Substitutions in a minibinder against N-(5'-phosphoribosyl)anthranilate isomerase

The target, N-(5'-phosphoribosyl)anthranilate isomerase from a Chloroflexota bacterium: MTFVKVCSVRAVEHAVWAREAGADEIGMIFANAPRRIDLDVARAVRRELGPRVEIAEATAEAVERERHAAEQPLLVGVFAGQSVDEIARVLDQVDLDLVQLSGGEHPALAGRIRRAVVRVVHVADEMDAPSVMREIDRAPNTITMLDARSKQGGGMGQRIDWTIAGEVAARRPLVLAGGLNPDNVAEAVRAVRPWAVDASSGLETDGTKDREKIRAFIAAAKGEAAS

The starting design, an 82-residue minibinder: MSKAEKAFEELKKLMKKHGVEFDEEQEEQLREQFIRIFKEADDLASLMFAVPSNLFFIFDDDDYYDSLKKVLKEFKEYMEKN

Structure prediction before any mutation:
Amino acid sequence: MTFVKVCSVRAVEHAVWAREAGADEIGMIFANAPRRIDLDVARAVRRELGPRVEIAEATAEAVERERHAAEQPLLVGVFAGQSVDEIARVLDQVDLDLVQLSGGEHPALAGRIRRAVVRVVHVADEMDAPSVMREIDRAPNTITMLDARSKQGGGMGQRIDWTIAGEVAARRPLVLAGGLNPDNVAEAVRAVRPWAVDASSGLETDGTKDREKIRAFIAAAKGEAAS
Amino acid sequence: MSKAEKAFEELKKLMKKHGVEFDEEQEEQLREQFIRIFKEADDLASLMFAVPSNLFFIFDDDDYYDSLKKVLKEFKEYMEKN
């Protein structure tokens, strides 16, 4: 069954909605960005969901095992461009289960983080699956997230092209991200067969989390993976 | 200016040319993160995985997708010549 991450959570109530809907992971942004969570709120989310979960390896198998054993969603801290020391200071204040590196950090940085690491790679139009896999392999002890918002052109509306993500997912577990929402996630799961899916703004109305979009997203993602 | 700083000024020029808007606070954040990425990159190929990942995280807006594609294409050409 497809794992689901609800990202950019900034309120305890929104974390509760995600948990109730069956989210496996909840993302909180610590990068300097408009969706950054306040530390006090992040600590309150931690308290609401339960104690930190130890994840010994950055693999899909280890994450699944520990998520199920703990019977609580995992908390993922999202970073972009912070140093190891800056990330460590956040970890001292918030008991995160995983760290996500989203800012183009050097692949070796993952080895200096005292949590299992998810590493984001953006898929550009000119790339191919072999080159993306070579970049993934530069950080072999991480979970890979692909930001796959590559759009098809041609004078019609924009549609997400998942070809490269599908080729990568055929060879290794991946988290599919980039432009996912309740209306397209079932198609994305069928096309890519990812280990997990991630959504942020696609779960919002007027810039804030929408409970019904969260429910619909998770239901669509998990129901389609069972087929 | 250092090579990293010159490269950032070119990236900024290209972003402005293609309509990617940011204020002074965002510019300082972009500069700091770009300089770090640039100094840490092993080669041009790795730079061209890292810079797009950073920019698409910061400018998480579907309206910027085509603009950022143009920026990144022209930036790669600049780096190949400089």

The site consisted largely of target loops, around Asn32, Ala80 and Gly81, Ser102 to His106, and Arg149, together with the strand carrying His122 and the helix carrying Glu135 and Arg138. The binder laid its third helix across this surface, flanked by its second and fourth. All structures and binding outcomes here were computed, not measured.

Taken on its own, methionine in place of Glu40 was predicted to disfavor binding strongly. Both side chains lay against target His106 from the binder's second helix, so the contacts did not explain the loss. Possibly a carboxylate suited the histidine better than a nonpolar chain did.

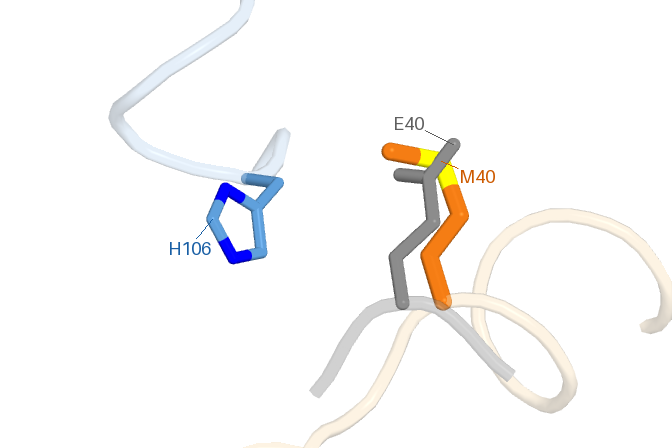
Methionine (orange) in place of binder Glu40 (gray), with target His106 in blue. In every panel, a dashed line is a polar contact in that particular model; the description keeps to bonds found in a majority of the models.

With tyrosine in place of Phe49, the binder was expected to bind worse. The phenylalanine, on the third helix, nestled among target Val121, Met127, Ser131, Val132 and Glu135. Tyrosine kept only Glu135 from that set and hydrogen-bonded to the target's His122 backbone, while binder Ser53 lost its own bond there. The hydroxyl probably suited this largely nonpolar pocket poorly.

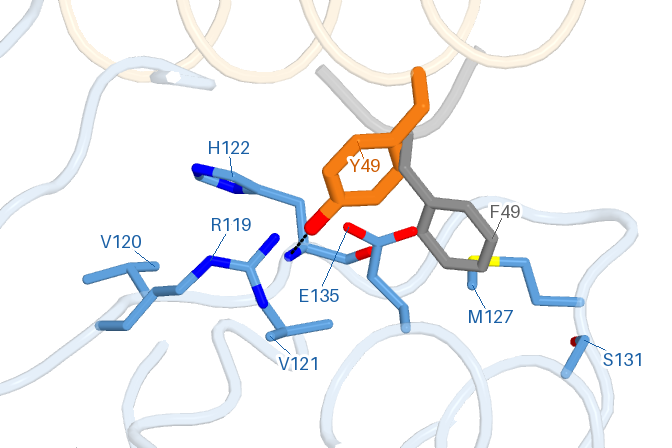
Tyrosine in place of binder Phe49, with target Val121, His122, Met127 and Glu135.

Aspartate in place of Gln29, with threonine in place of Ser46, greatly weakened predicted binding. On the second helix, Gln29 had hydrogen-bonded to both backbone and side chain of target Asn32, whereas the shorter aspartate merely rested against it. Binder residue 46 only grazed target Arg138 either way. The lost bonds were a plausible cause, but the binder also shifted, and neither substitution was tested alone.

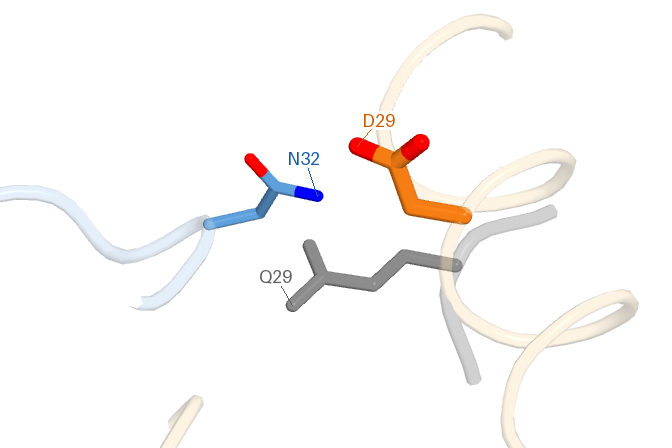
Aspartate in place of binder Gln29, with target Asn32.

The computed outcome for tyrosine in place of Ala50, set against the running best, was a wash. From the third helix, the tyrosine kept alanine's contact with target Gly104, reached Pro107, and hydrogen-bonded to Glu135 and Arg138. The cost of burying polar groups may have offset those additions, and alanine stayed.

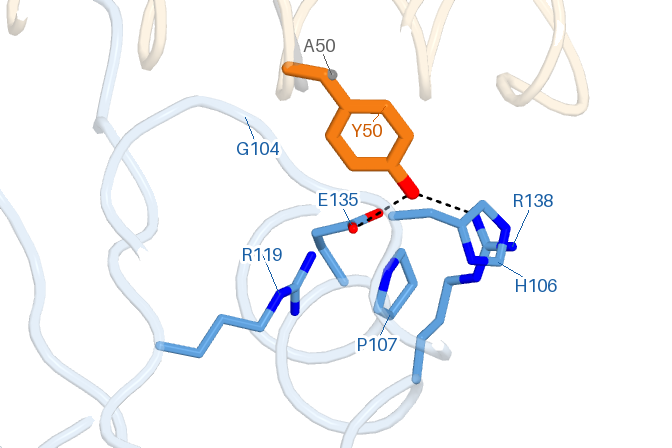
Tyrosine in place of binder Ala50, with target Gly104, Pro107, Glu135 and Arg138.

The design with asparagine in place of Ser53 was modelled as a far worse binder than the running best. Asparagine preserved the bond to the target's His122 backbone and added packing on Gly104 and His122. One helical turn away, however, binder Phe49 lost target Met127 and Val132, suggesting that the longer side chain displaced the ring.

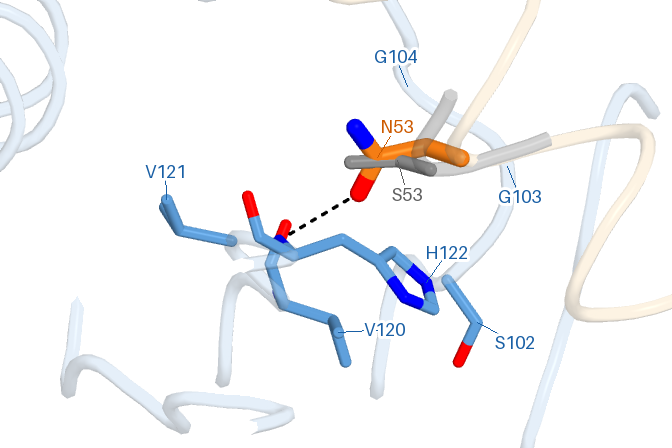
Asparagine in place of binder Ser53, with target Gly104, Val120 and His122.

Taken together, histidine in place of Asp42 and methionine in place of Phe56 appeared to disfavor predicted binding heavily. Asp42, in a binder loop, had made a salt bridge to target Arg138 and a hydrogen bond to His106, and histidine made neither. Methionine gave up the third helix's ring contact with target His122, and the binder shifted. Either substitution could have been responsible.

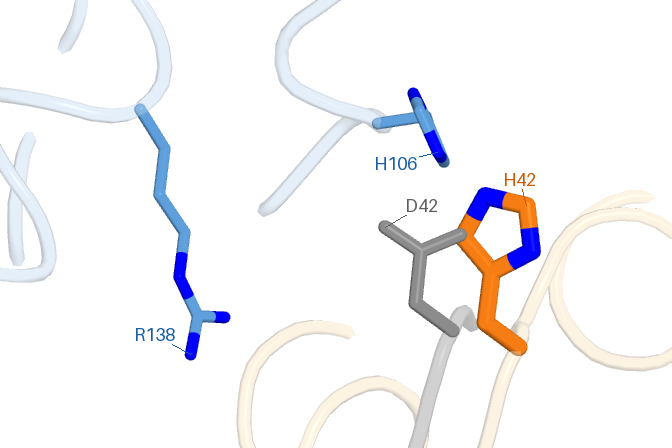
Histidine in place of binder Asp42, with target His106 and Arg138.

With arginine in place of Phe56 and proline in place of Asp61, the binder was predicted to bind worse. The loop proline leaned on target Arg149, which aspartate had only brushed, but the new arginine found no lasting partner. Losing the ring against target His122 may have outweighed the added contact.

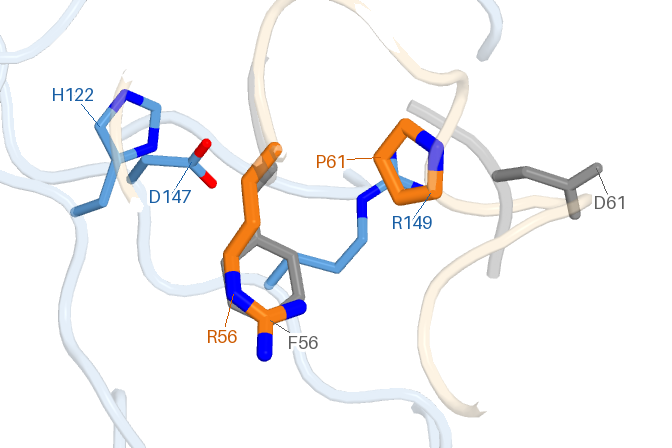
Arginine and proline in place of binder Phe56 and Asp61, with target His122, Asp147 and Arg149.

Leucine in place of Gln33 sharply weakened modelled binding. From the second helix, glutamine had hydrogen-bonded to the target's Ala80 backbone and lain against Gly81; leucine scarcely reached either. Binder Ser53 and Asn54 also lost their bonds to target backbone. This loop presumably needed a polar partner, and the starting design remained the running best.

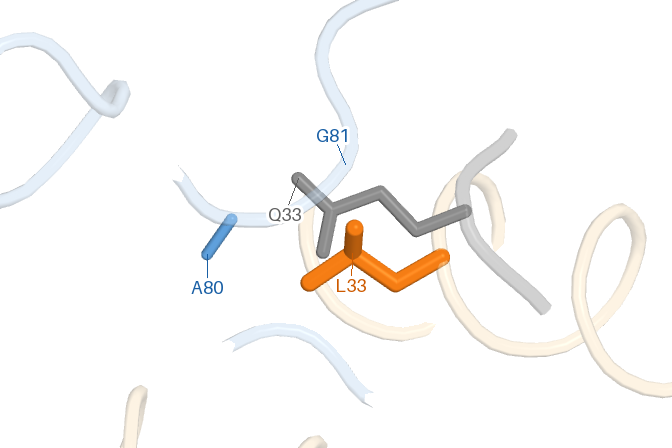
Leucine in place of binder Gln33, with target Ala80 and Gly81.

For tyrosine in place of Asn54, the predicted outcome was a gain. This third-helix position gave up a hydrogen bond to the target's Gly103 backbone but now packed against Ala80 as well as Gly103. Such small residues leave a surface that a flat ring can cover, which probably repaid the lost bond. Tyr54 was carried forward.

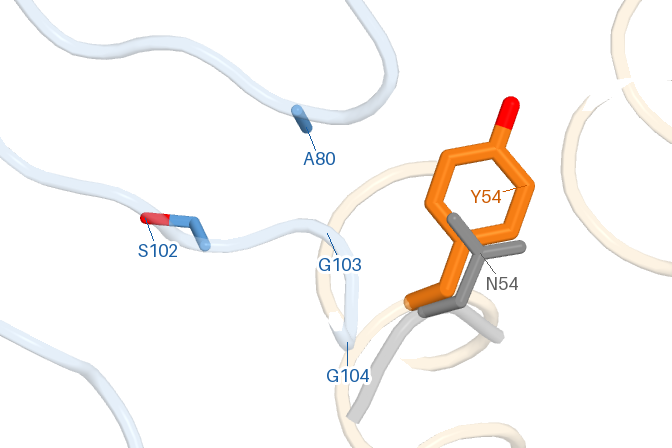
Tyrosine in place of binder Asn54, with target Ala80, Ser102, Gly103 and Gly104.

The design with arginine in place of Gln33 was computed to be about as good a binder as the new running best. With Tyr54 present, Gln33 lay against target Gly81 and bonded to the Gly103 backbone. Arginine did both and also bonded to the Gly104 backbone, without evident benefit, so it was not kept.

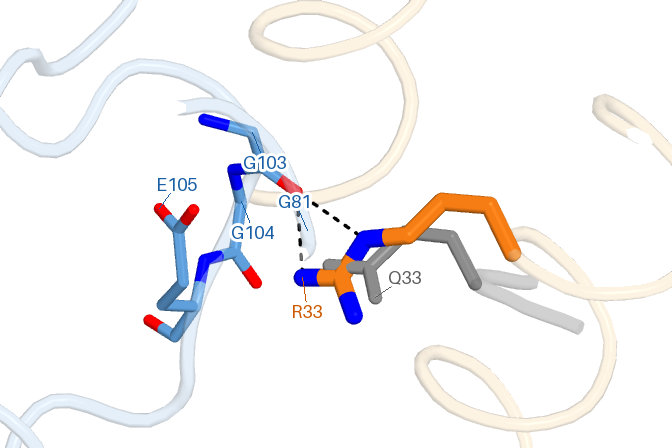
Arginine in place of binder Gln33, with target Gly81, Gly103 and Gly104.

On its own, leucine in place of Phe56 appeared to disfavor binding in the prediction. Leucine hardly reached target His122, binder Pro52 lost its contact with that histidine, and binder Phe49 slipped off target Met127 and Val132. A hydrophobic side chain seemed insufficient here without the reach and flat face of a ring.

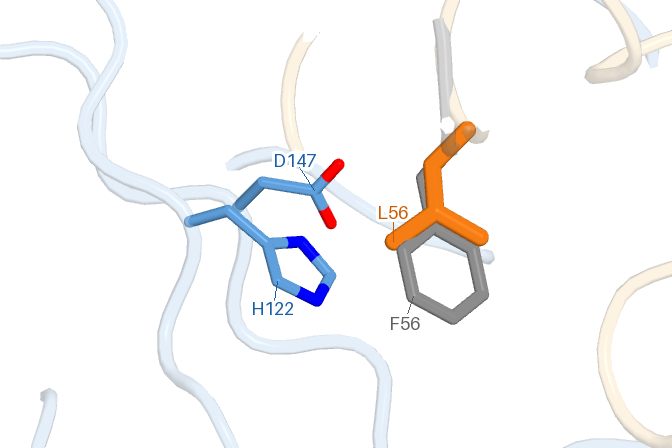
Leucine in place of binder Phe56, with target His122 and Asp147.

Given arginine in place of Gln33 and threonine in place of Ser53, the binder was expected to bind better. Arginine again bonded to the backbone of target Gly103 and Gly104. Threonine kept serine's bond to the target's His122 backbone and added packing on Gly104 and Val120, without disturbing binder Phe49 as asparagine had. Since arginine alone had been neutral, threonine's methyl group likely made the difference, alone or in concert with it. Both substitutions entered the running best.

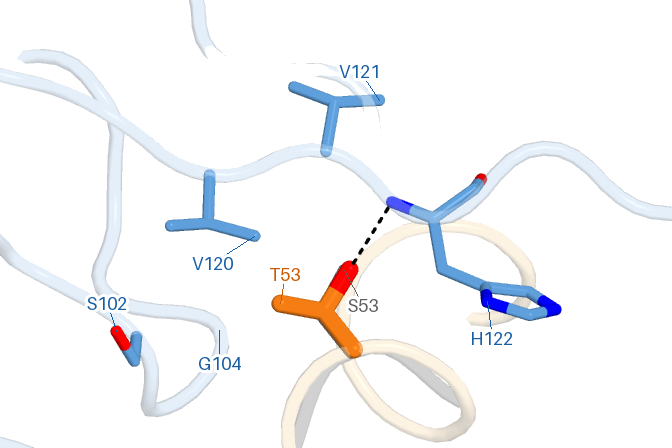
Threonine in place of binder Ser53, with target Gly104, Val120 and His122.

Phenylalanine in place of Arg33, with valine in place of Ile37, severely weakened predicted binding. The ring could not replace arginine's bonds to target Gly103 and Gly104, and it lost the Gly81 contact. Binder residue 37, a turn along the second helix, only skimmed the target before and after. The result echoed leucine at position 33, although valine may have contributed.

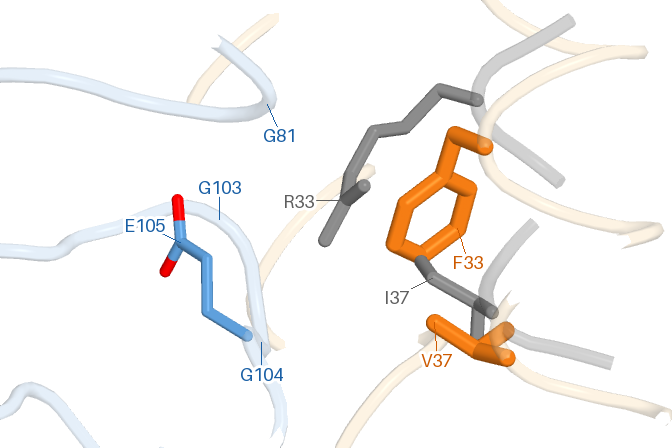
Phenylalanine and valine in place of binder Arg33 and Ile37, with target Gly81, Gly103 and Gly104.

The modelled outcome for phenylalanine in place of Leu47 and serine in place of Thr53 was a loss against the running best. Serine held the bond to the target's His122 backbone but surrendered the packing on Gly104 and Val120, consistent with a useful methyl group. Neither residue at 47 engaged the target steadily, though an effect within the binder remained possible.

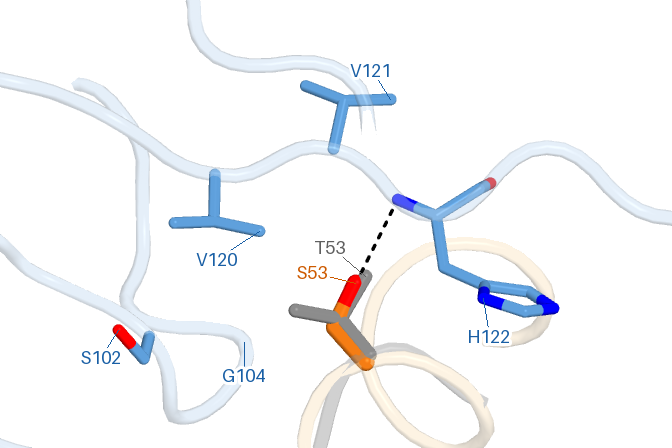
Serine in place of binder Thr53, with target Gly104, Val120 and His122.

The design with glutamine in place of Arg33 and serine in place of Pro52 was predicted to bind about as well as the running best. Glutamine retained target Gly81 and the Gly103 backbone bond, dropping the bond to Gly104. On the third helix, serine exchanged proline's packing on target His122 for a hydrogen bond. Neither substitution was adopted.

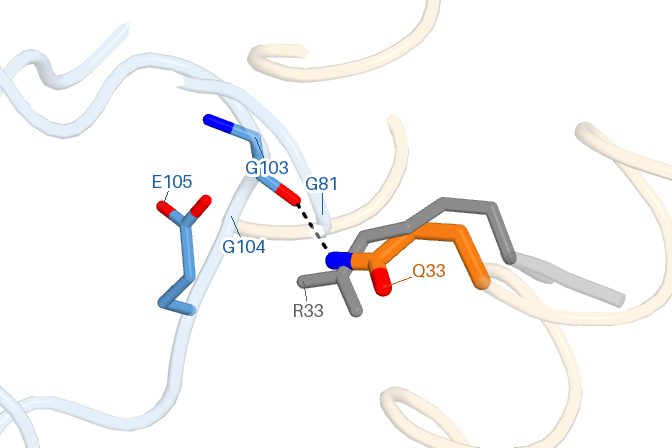
Glutamine in place of binder Arg33, with target Gly81, Gly103 and Gly104.

The best design overall carried Arg33, Thr53 and Tyr54. Its interface was modelled with confidence, and it was predicted to bind far better than the start.

Its sequence: MSKAEKAFEELKKLMKKHGVEFDEEQEEQLRERFIRIFKEADDLASLMFAVPTYLFFIFDDDDYYDSLKKVLKEFKEYMEKN

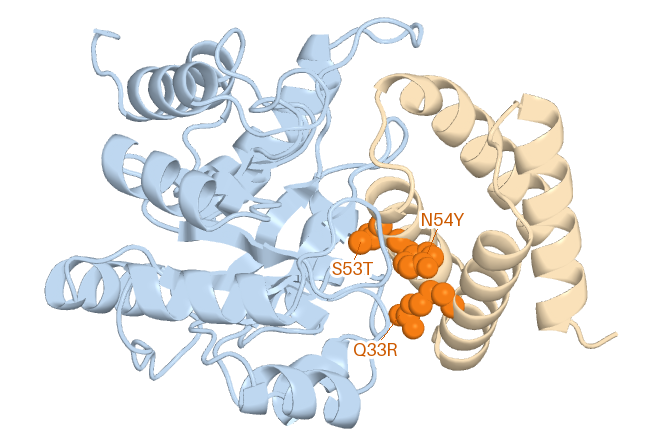
The final complex, with the target pale blue, the binder pale orange, and the substituted Arg33, Thr53 and Tyr54 side chains as orange spheres.

The predictions favored a binder whose third helix presented aromatic rings: Phe49 in the pocket of target Val121, Met127 and Val132, Tyr54 over target Ala80 and Gly103, and Phe56 against target His122. Binder Phe57, never varied, covered the patch around target Ala31 and Val78. Among these rings, position 53 did best with threonine, which combined a bond to target backbone with compact packing.

Around that core, the predictions favored a long hydrogen-bond donor at 33, either glutamine or arginine, facing the target's glycine-rich loops. They also favored keeping Glu40 and, on the weaker evidence of paired substitutions, Gln29 by target Asn32 and Asp42 by target Arg138. Salt bridges from binder Asp60 to target Arg35 and Arg149, and from binder Lys69 to target Asp125, went untested. The choices to avoid were nonpolar residues at 33, methionine at 40, tyrosine at 49, asparagine at 53 and loss of the ring at 56. Extra contacts alone, as with tyrosine at 50, did not ensure better predicted binding.